Student: A glutamate stands out on a short loop between the helices of this site, in a DUF86 domain-containing protein from Actinomycetes.

The target is: MSRTTGEILRESLLHFEMMHRHACGDVADQMVIDAICMRLSAGIEALSRLAPEIRDDLFGEDWPVMWGMRNRIAHGYLLVDAVVVRQTVNVDLPGIEQTIRSALN

The starting nanobody is: QWQLVESGGGLVQAGGSLRLSCTASGFTFSRYSMGWYRQTAGNEREWVAFISSGGITAYADSVKGRFTISRDNAKNTVYLQMNSLKPEDTAVYYCATLTLTLYPDPPYWGQGTPVTVSS

The two are predicted to dock like this:
Amino acid sequence: MSRTTGEILRESLLHFEMMHRHACGDVADQMVIDAICMRLSAGIEALSRLAPEIRDDLFGEDWPVMWGMRNRIAHGYLLVDAVVVRQTVNVDLPGIEQTIRSALN
Amino acid sequence: QWQLVESGGGLVQAGGSLRLSCTASGFTFSRYSMGWYRQTAGNEREWVAFISSGGITAYADSVKGRFTISRDNAKNTVYLQMNSLKPEDTAVYYCATLTLTLYPDPPYWGQGTPVTVSS
């Protein structure tokens, strides 16, 4: 069954919300970092199911950056670095989440 | 090669205002989100504000209502208007696109623009 744009966007936000809940743990703990990475990857992967034109309209050239991070996690290139995790969770993702919320309205 | 050059920092009394600028080159500026960050010695860099390519903004809780991010795509420039400045806003301010590790040379930040807020 096809997923609507709104269903995809809401799924992505749910993954990012769970990611933030995991981030309340100790980010020096590998289990916490693994949980964060799983949710980050799942949220970005959900967005990959958007129609390409919608995805381009929402994210522009941010999309290759987001997808690149998902691929590095999936391929094991990204050894867990607390600095990168904190950067992603606290810096890059809040704006991306706001973009998604605005598109749902 | 990508370049981001921050300017507009300085010394200001508490309660005052400054406007920071960041001029970009080497990439299609209008297609990227931009952010402002700040850092004090011995601490991690702290996110301050974000503006998407489409103009959606977000702010750290510590600056909401006092700082405004904006962009001028014709000038390849992102701005940070800082009002009601406090001593705790003292830091070196940096701009950046998304800083995920995929991009070439993401660990290098420019010199930034220092802001000092005296009490």

How do they meet?

Tutor: Numbering each chain sequentially, that glutamate is target E61, and binder CDR1 lies against it. CDR2, CDR3 and the framework cover neighbouring helices. Every structure and binding effect here is computed rather than measured.

Student: Each step swaps binder residues in the parent sequence, the best design so far. Can Y32H, T101L and L102R together be regarded as beneficial?

Tutor: Y32 rests on target E61, T101 grazes R72, and L102 grazes M69 and R72. Yes, the trio is predicted to help, and is carried forward. H32 keeps its contact and R102 stays peripheral, while L101 nestles among target M69, I73, V84 and T88. Covering that largely hydrophobic patch may explain the gain, though no swap is isolated.

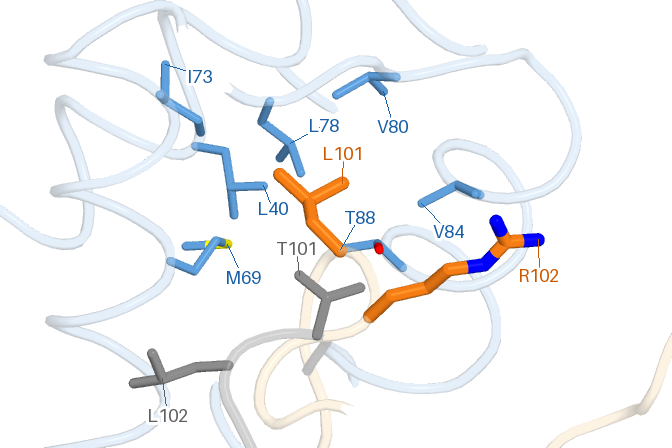
T101L and L102R near target M69, I73, V84 and T88, with the old binder laid onto the new pose, old side chains gray, new ones orange and target residues blue. These views use one predicted model apiece and draw its polar contacts as dashes; the text counts only contacts that most of the models share.

Student: Is Y103G tighter or looser than the parent sequence?

Tutor: Y103 leans on target R72. Neither: predicted affinity is about equal, so the parent sequence stays. Glycine hardly reaches R72, suggesting the ring adds little here.

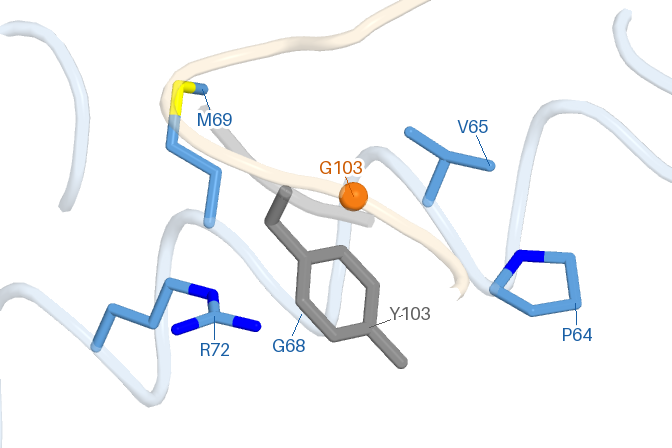
Y103G beside target V65, M69 and R72.

Student: Is binding impaired by R31N, H32Y and Y103L?

Tutor: R31 forms salt bridges with target D56 and E61, H32 touches E61, and Y103 touches R72. Yes, predicted binding is severely impaired. No reliable pose emerges, so contacts cannot assign the blame.

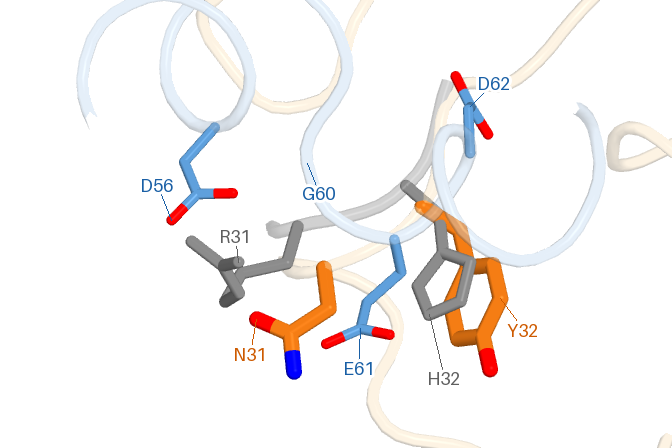
R31N and H32Y with target D56, E61 and D62.

Student: How does R31H alone look for binding?

Tutor: Besides its salt bridges, R31 lies against target G60 and E61, with a backbone hydrogen bond to the latter. Very poor: modelled binding deteriorates sharply. The pose shifts, and histidine only rests against E61. Shorter and mostly neutral, it probably cannot replace arginine between two carboxylates.

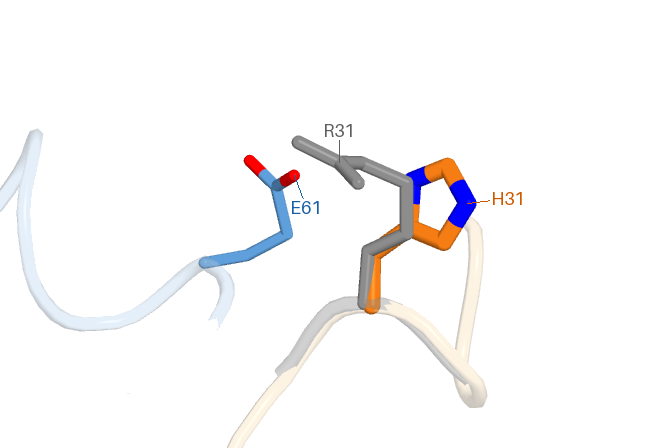
R31H beside target E61, with the old binder laid onto the new pose.

Student: Are R31D, S33T and Y103P beneficial together?

Tutor: R31 pairs with target D56 and E61, S33 hydrogen-bonds to D62, and Y103 meets R72. No, they are predicted to be highly detrimental. D31 puts negative charge beside target E61. T33 keeps the backbone bond to D62 but trades the other for one to target L58. P103 makes no lasting contact, and binder I56 leaves target S102. Repulsion is plausibly one of several causes.

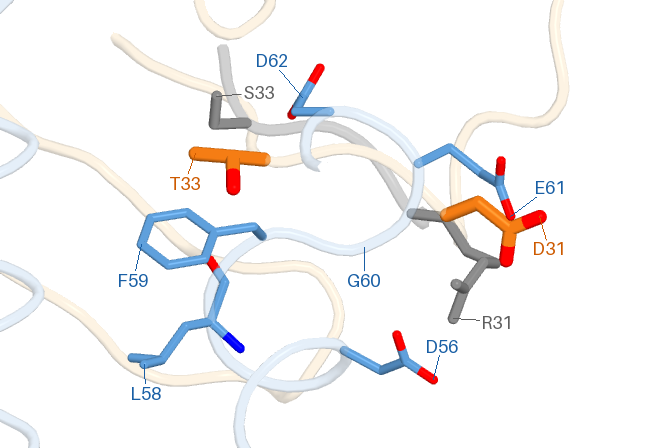
R31D and S33T near target D56, L58, E61 and D62.

Student: Does L98Y make a tighter or looser binder?

Tutor: L98 sits among target D62, V65, D92 and I96. Looser, by prediction. Tyrosine keeps those neighbours and adds M66, so lost contacts do not explain it; perhaps the larger, more polar ring fits less comfortably.

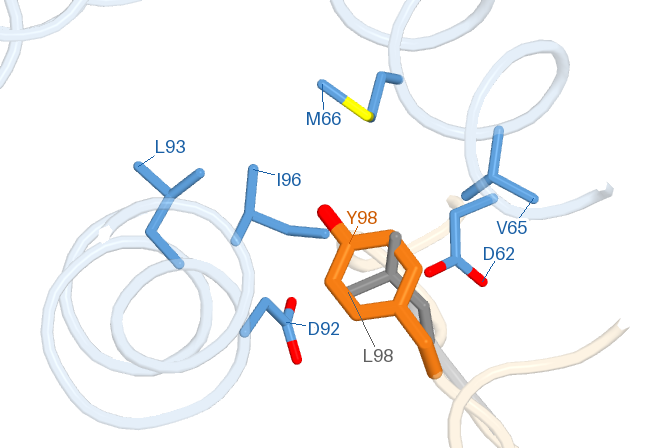
L98Y among target D62, V65, M66, D92 and I96.

Student: Does S52L impair binding?

Tutor: S52 just brushes target T99. Yes, predicted binding suffers greatly, with no dependable pose. Leucine may be too large: a light contact need not mean spare room.

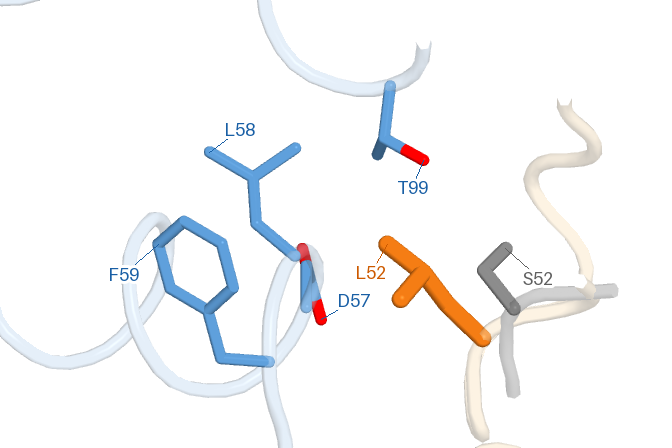
S52L with target L58, F59 and T99.

Student: How do R31N, H32Y and P104S look?

Tutor: R31 and H32 meet the target's acidic stretch around E61, while P104 has no stable partner. Very poor: predicted binding falls steeply and the placement is uncertain. Losing arginine is the likeliest cause, given R31H, but this step does not isolate it.

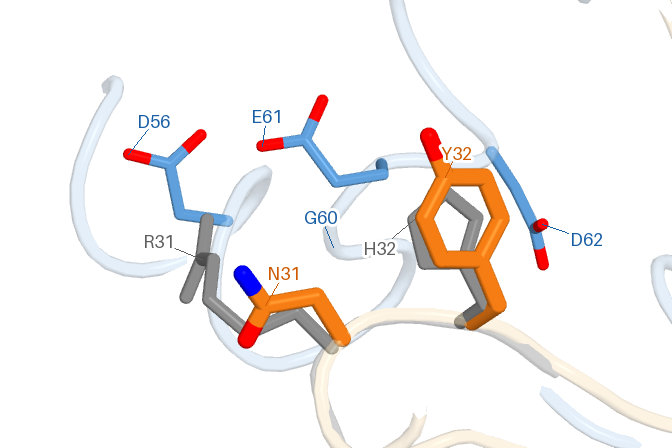
R31N and H32Y with target D56, G60, E61 and D62.

Student: Can L98N be considered beneficial?

Tutor: Leucine touches target V65 and I96 as well as D62 and D92. No, it is predicted to be detrimental. Asparagine only skims the aspartates, binder S33 loses its backbone bond to D62, and L100 leaves target M69. Leucine's nonpolar bulk seems to help seat its neighbours.

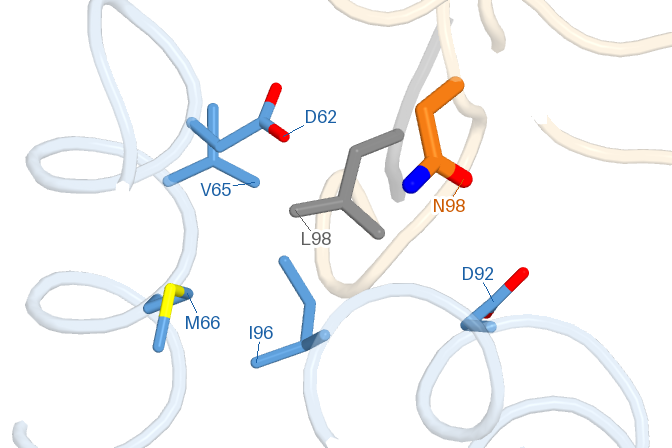
L98N among target D62, V65, D92 and I96.

Student: Is the S53V variant tighter or looser?

Tutor: S53 scarcely reaches target G60. Tighter, in the prediction, so V53 joins the parent sequence. Valine settles against target F59, probably offering that hydrophobic residue a better partner than a hydroxyl does.

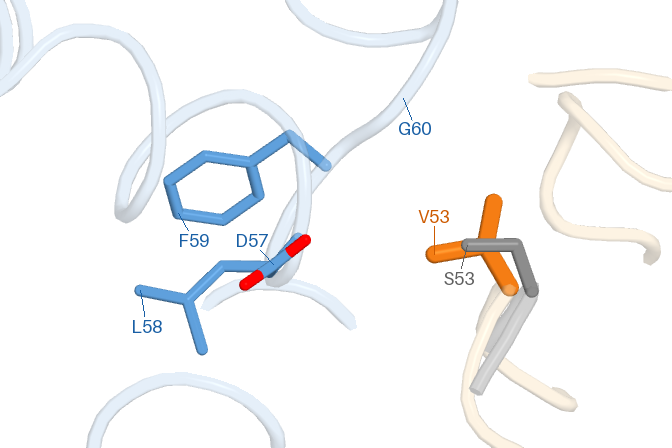
S53V beside target F59 and G60.

Student: Is binding impaired by S33I, F50W and L98F?

Tutor: S33 bonds to target D62, F50 covers G95, and L98 sits between D62 and I96. Yes, modelled binding is impaired. I33 reaches target L58 and F59 but loses one bond to D62, W50 adds D92 and I96, and F98 gains M66 while leaving V65 and D92. Binder H32 and Y37 gain hydrogen bonds, yet W47, V53 and I56 each lose a contact. Three enlargements may disturb the surrounding fit.

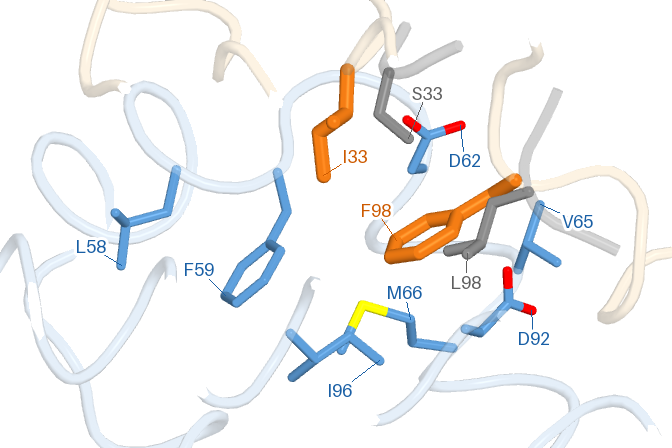
L98F and S33I near target L58, F59, D62, M66 and I96.

Student: What is the outlook for F50M?

Tutor: F50 lies over target G95. Very poor, with a large predicted loss. Methionine still touches G95, so the contacts leave this unexplained. A flat, rigid ring may cover the helix at a glycine better than a flexible chain can.

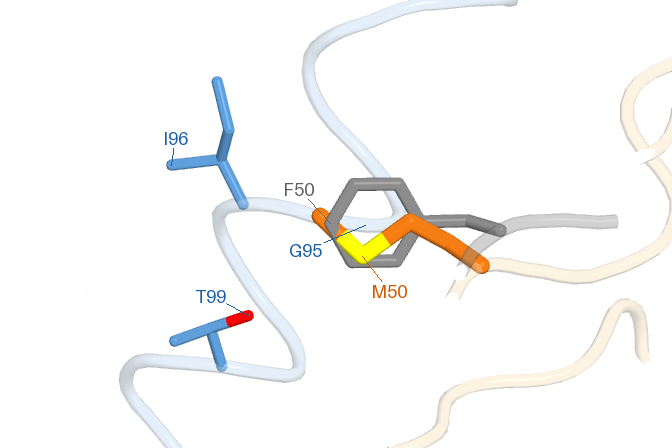
F50M beside target G95, I96 and T99.

Student: Does L101D benefit engagement?

Tutor: L101 now touches target M69, L78, V84 and T88. No, it is predicted to be inconsequential, and leucine stays. Aspartate keeps M69 and V84 and forms a salt bridge with target R72, which may offset the lost packing.

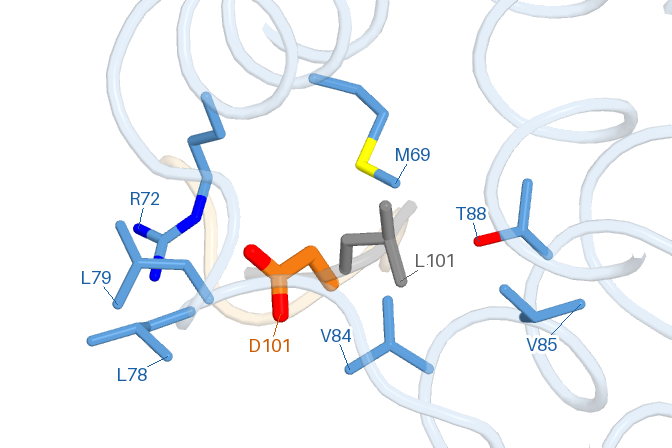
L101D among target M69, R72, L78, V84 and T88.

Student: Does S52T tighten or loosen binding?

Tutor: S52 has only its faint contact with target T99. Modelled binding is much looser. Threonine meets target G95, and binder L100 and L101 gain contacts, but R31 loses its E61 salt bridge and V53 leaves F59. Together with S52L, this suggests that even an extra methyl is hard to accommodate.

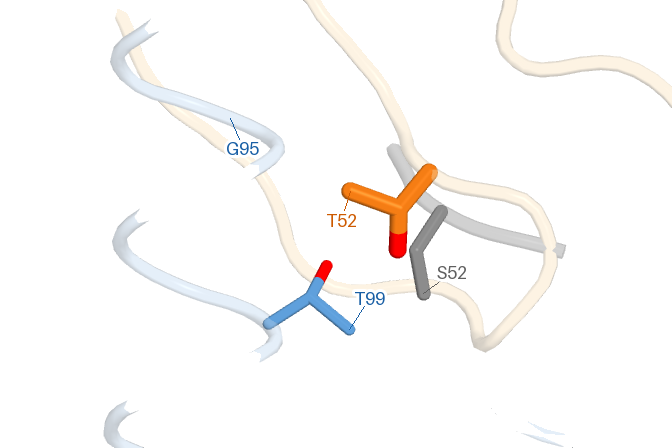
S52T beside target G95 and T99.

Student: Do R31L, L100D and L101I impair binding?

Tutor: R31 bridges target D56 and E61; L100 touches V65, M66, M69 and D92; L101 covers the patch around V84. Yes, the predicted damage is severe, leaving no trustworthy pose. Removing a positive charge and adding a negative one probably suits this acidic surface badly, though the effects cannot be separated.

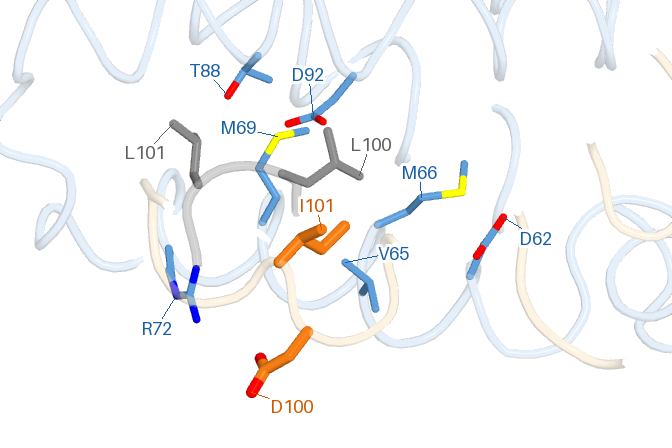
L101I and L100D near target V65, M69, T88 and D92, with the variant laid onto the earlier design's pose.

Student: How does L100Y look?

Tutor: L100 lies against target V65, M66 and M69, with a backbone hydrogen bond to D92. Promising: predicted binding improves, and Y100 enters the parent sequence. Tyrosine keeps that bond but lies along target V84, Q87, T88 and V91, while binder T99 and L101 gain backbone bonds to D92. The broad ring apparently finds another helical surface, letting CDR3 gather around the aspartate.

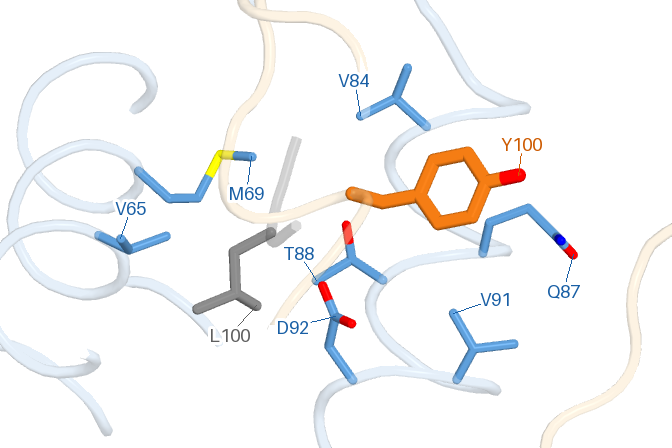
L100Y near target V84, Q87, T88, V91 and D92.

Student: Can L101Y be regarded as beneficial?

Tutor: L101 now rests on target M69, T88 and D92, with a backbone bond to D92. No, the predicted effect is detrimental. Tyrosine keeps M69 and T88 but loses D92, and binder R31 loses its E61 salt bridge. The ring may be too bulky for this loop arrangement.

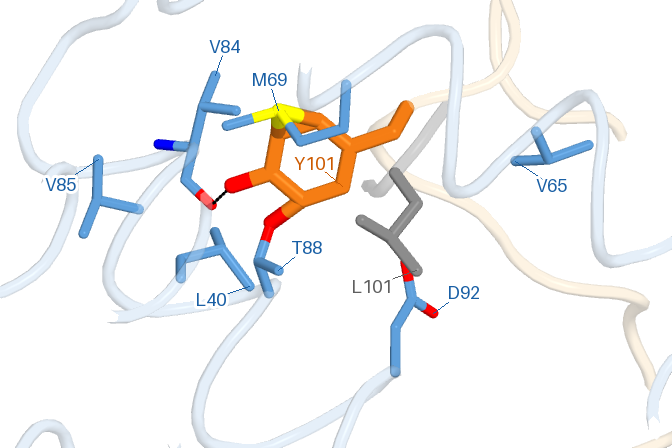
L101Y near target M69, T88 and D92.

Student: With R31L, Y100Q and Y103Q, is the binder tighter or looser?

Tutor: R31 holds target D56 and E61, Y100 lines the helix around T88, and Y103 now touches L78 and V84, with a backbone bond to R72. Far looser, by prediction. L31 keeps its backbone bond to E61 but cannot form salt bridges, and neither glutamine finds a lasting partner. Binder T99 loses its bonds to D92, and R102 approaches the like-charged target R72. These changes probably share the blame.

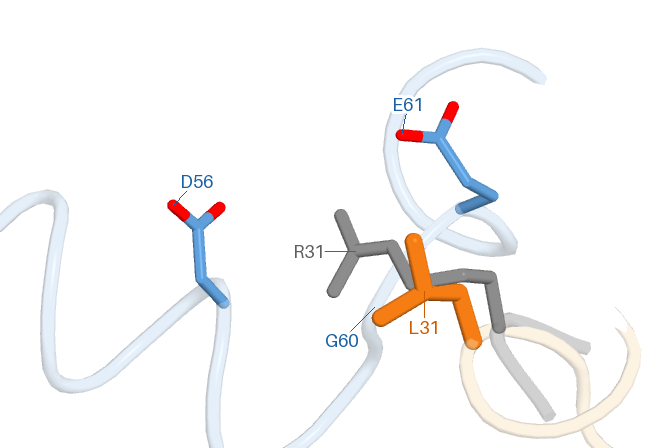
R31L beside target D56, G60 and E61.

Student: Which design is best overall?

Tutor: The one carrying Y32H, S53V, L100Y, T101L and L102R, predicted to bind far better than the start, with a confidently modelled interface.

Its sequence is: QWQLVESGGGLVQAGGSLRLSCTASGFTFSRHSMGWYRQTAGNEREWVAFISVGGITAYADSVKGRFTISRDNAKNTVYLQMNSLKPEDTAVYYCATLTYLRYPDPPYWGQGTPVTVSS

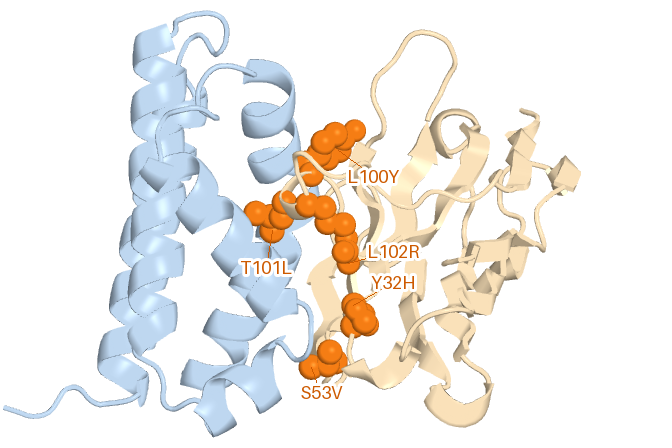
The whole final complex, with the target pale blue, the binder pale orange and side chains that differ from the start as orange spheres.

Student: So what does this target want from a binder?

Tutor: The predictions favor arginine at binder position 31, bridging target D56 and E61, with S33 bonding to D62 nearby. In CDR2 they favor phenylalanine at 50 over target G95, a small serine at 52, and valine at 53 against F59. In CDR3 they favor leucine at 98, tyrosine at 100, and backbone bonds from positions 99 to 101 to target D92. Leucine suits 101, although aspartate matches it before Y100 arrives. Framework Y37, W47 and E44 also meet the target, but go untested.

The predictions argue against giving up R31, enlarging S52, putting methionine at 50, asparagine or tyrosine at 98, or tyrosine at 101. Extra contacts alone are a poor guide, since a gain at one position often comes with losses at others.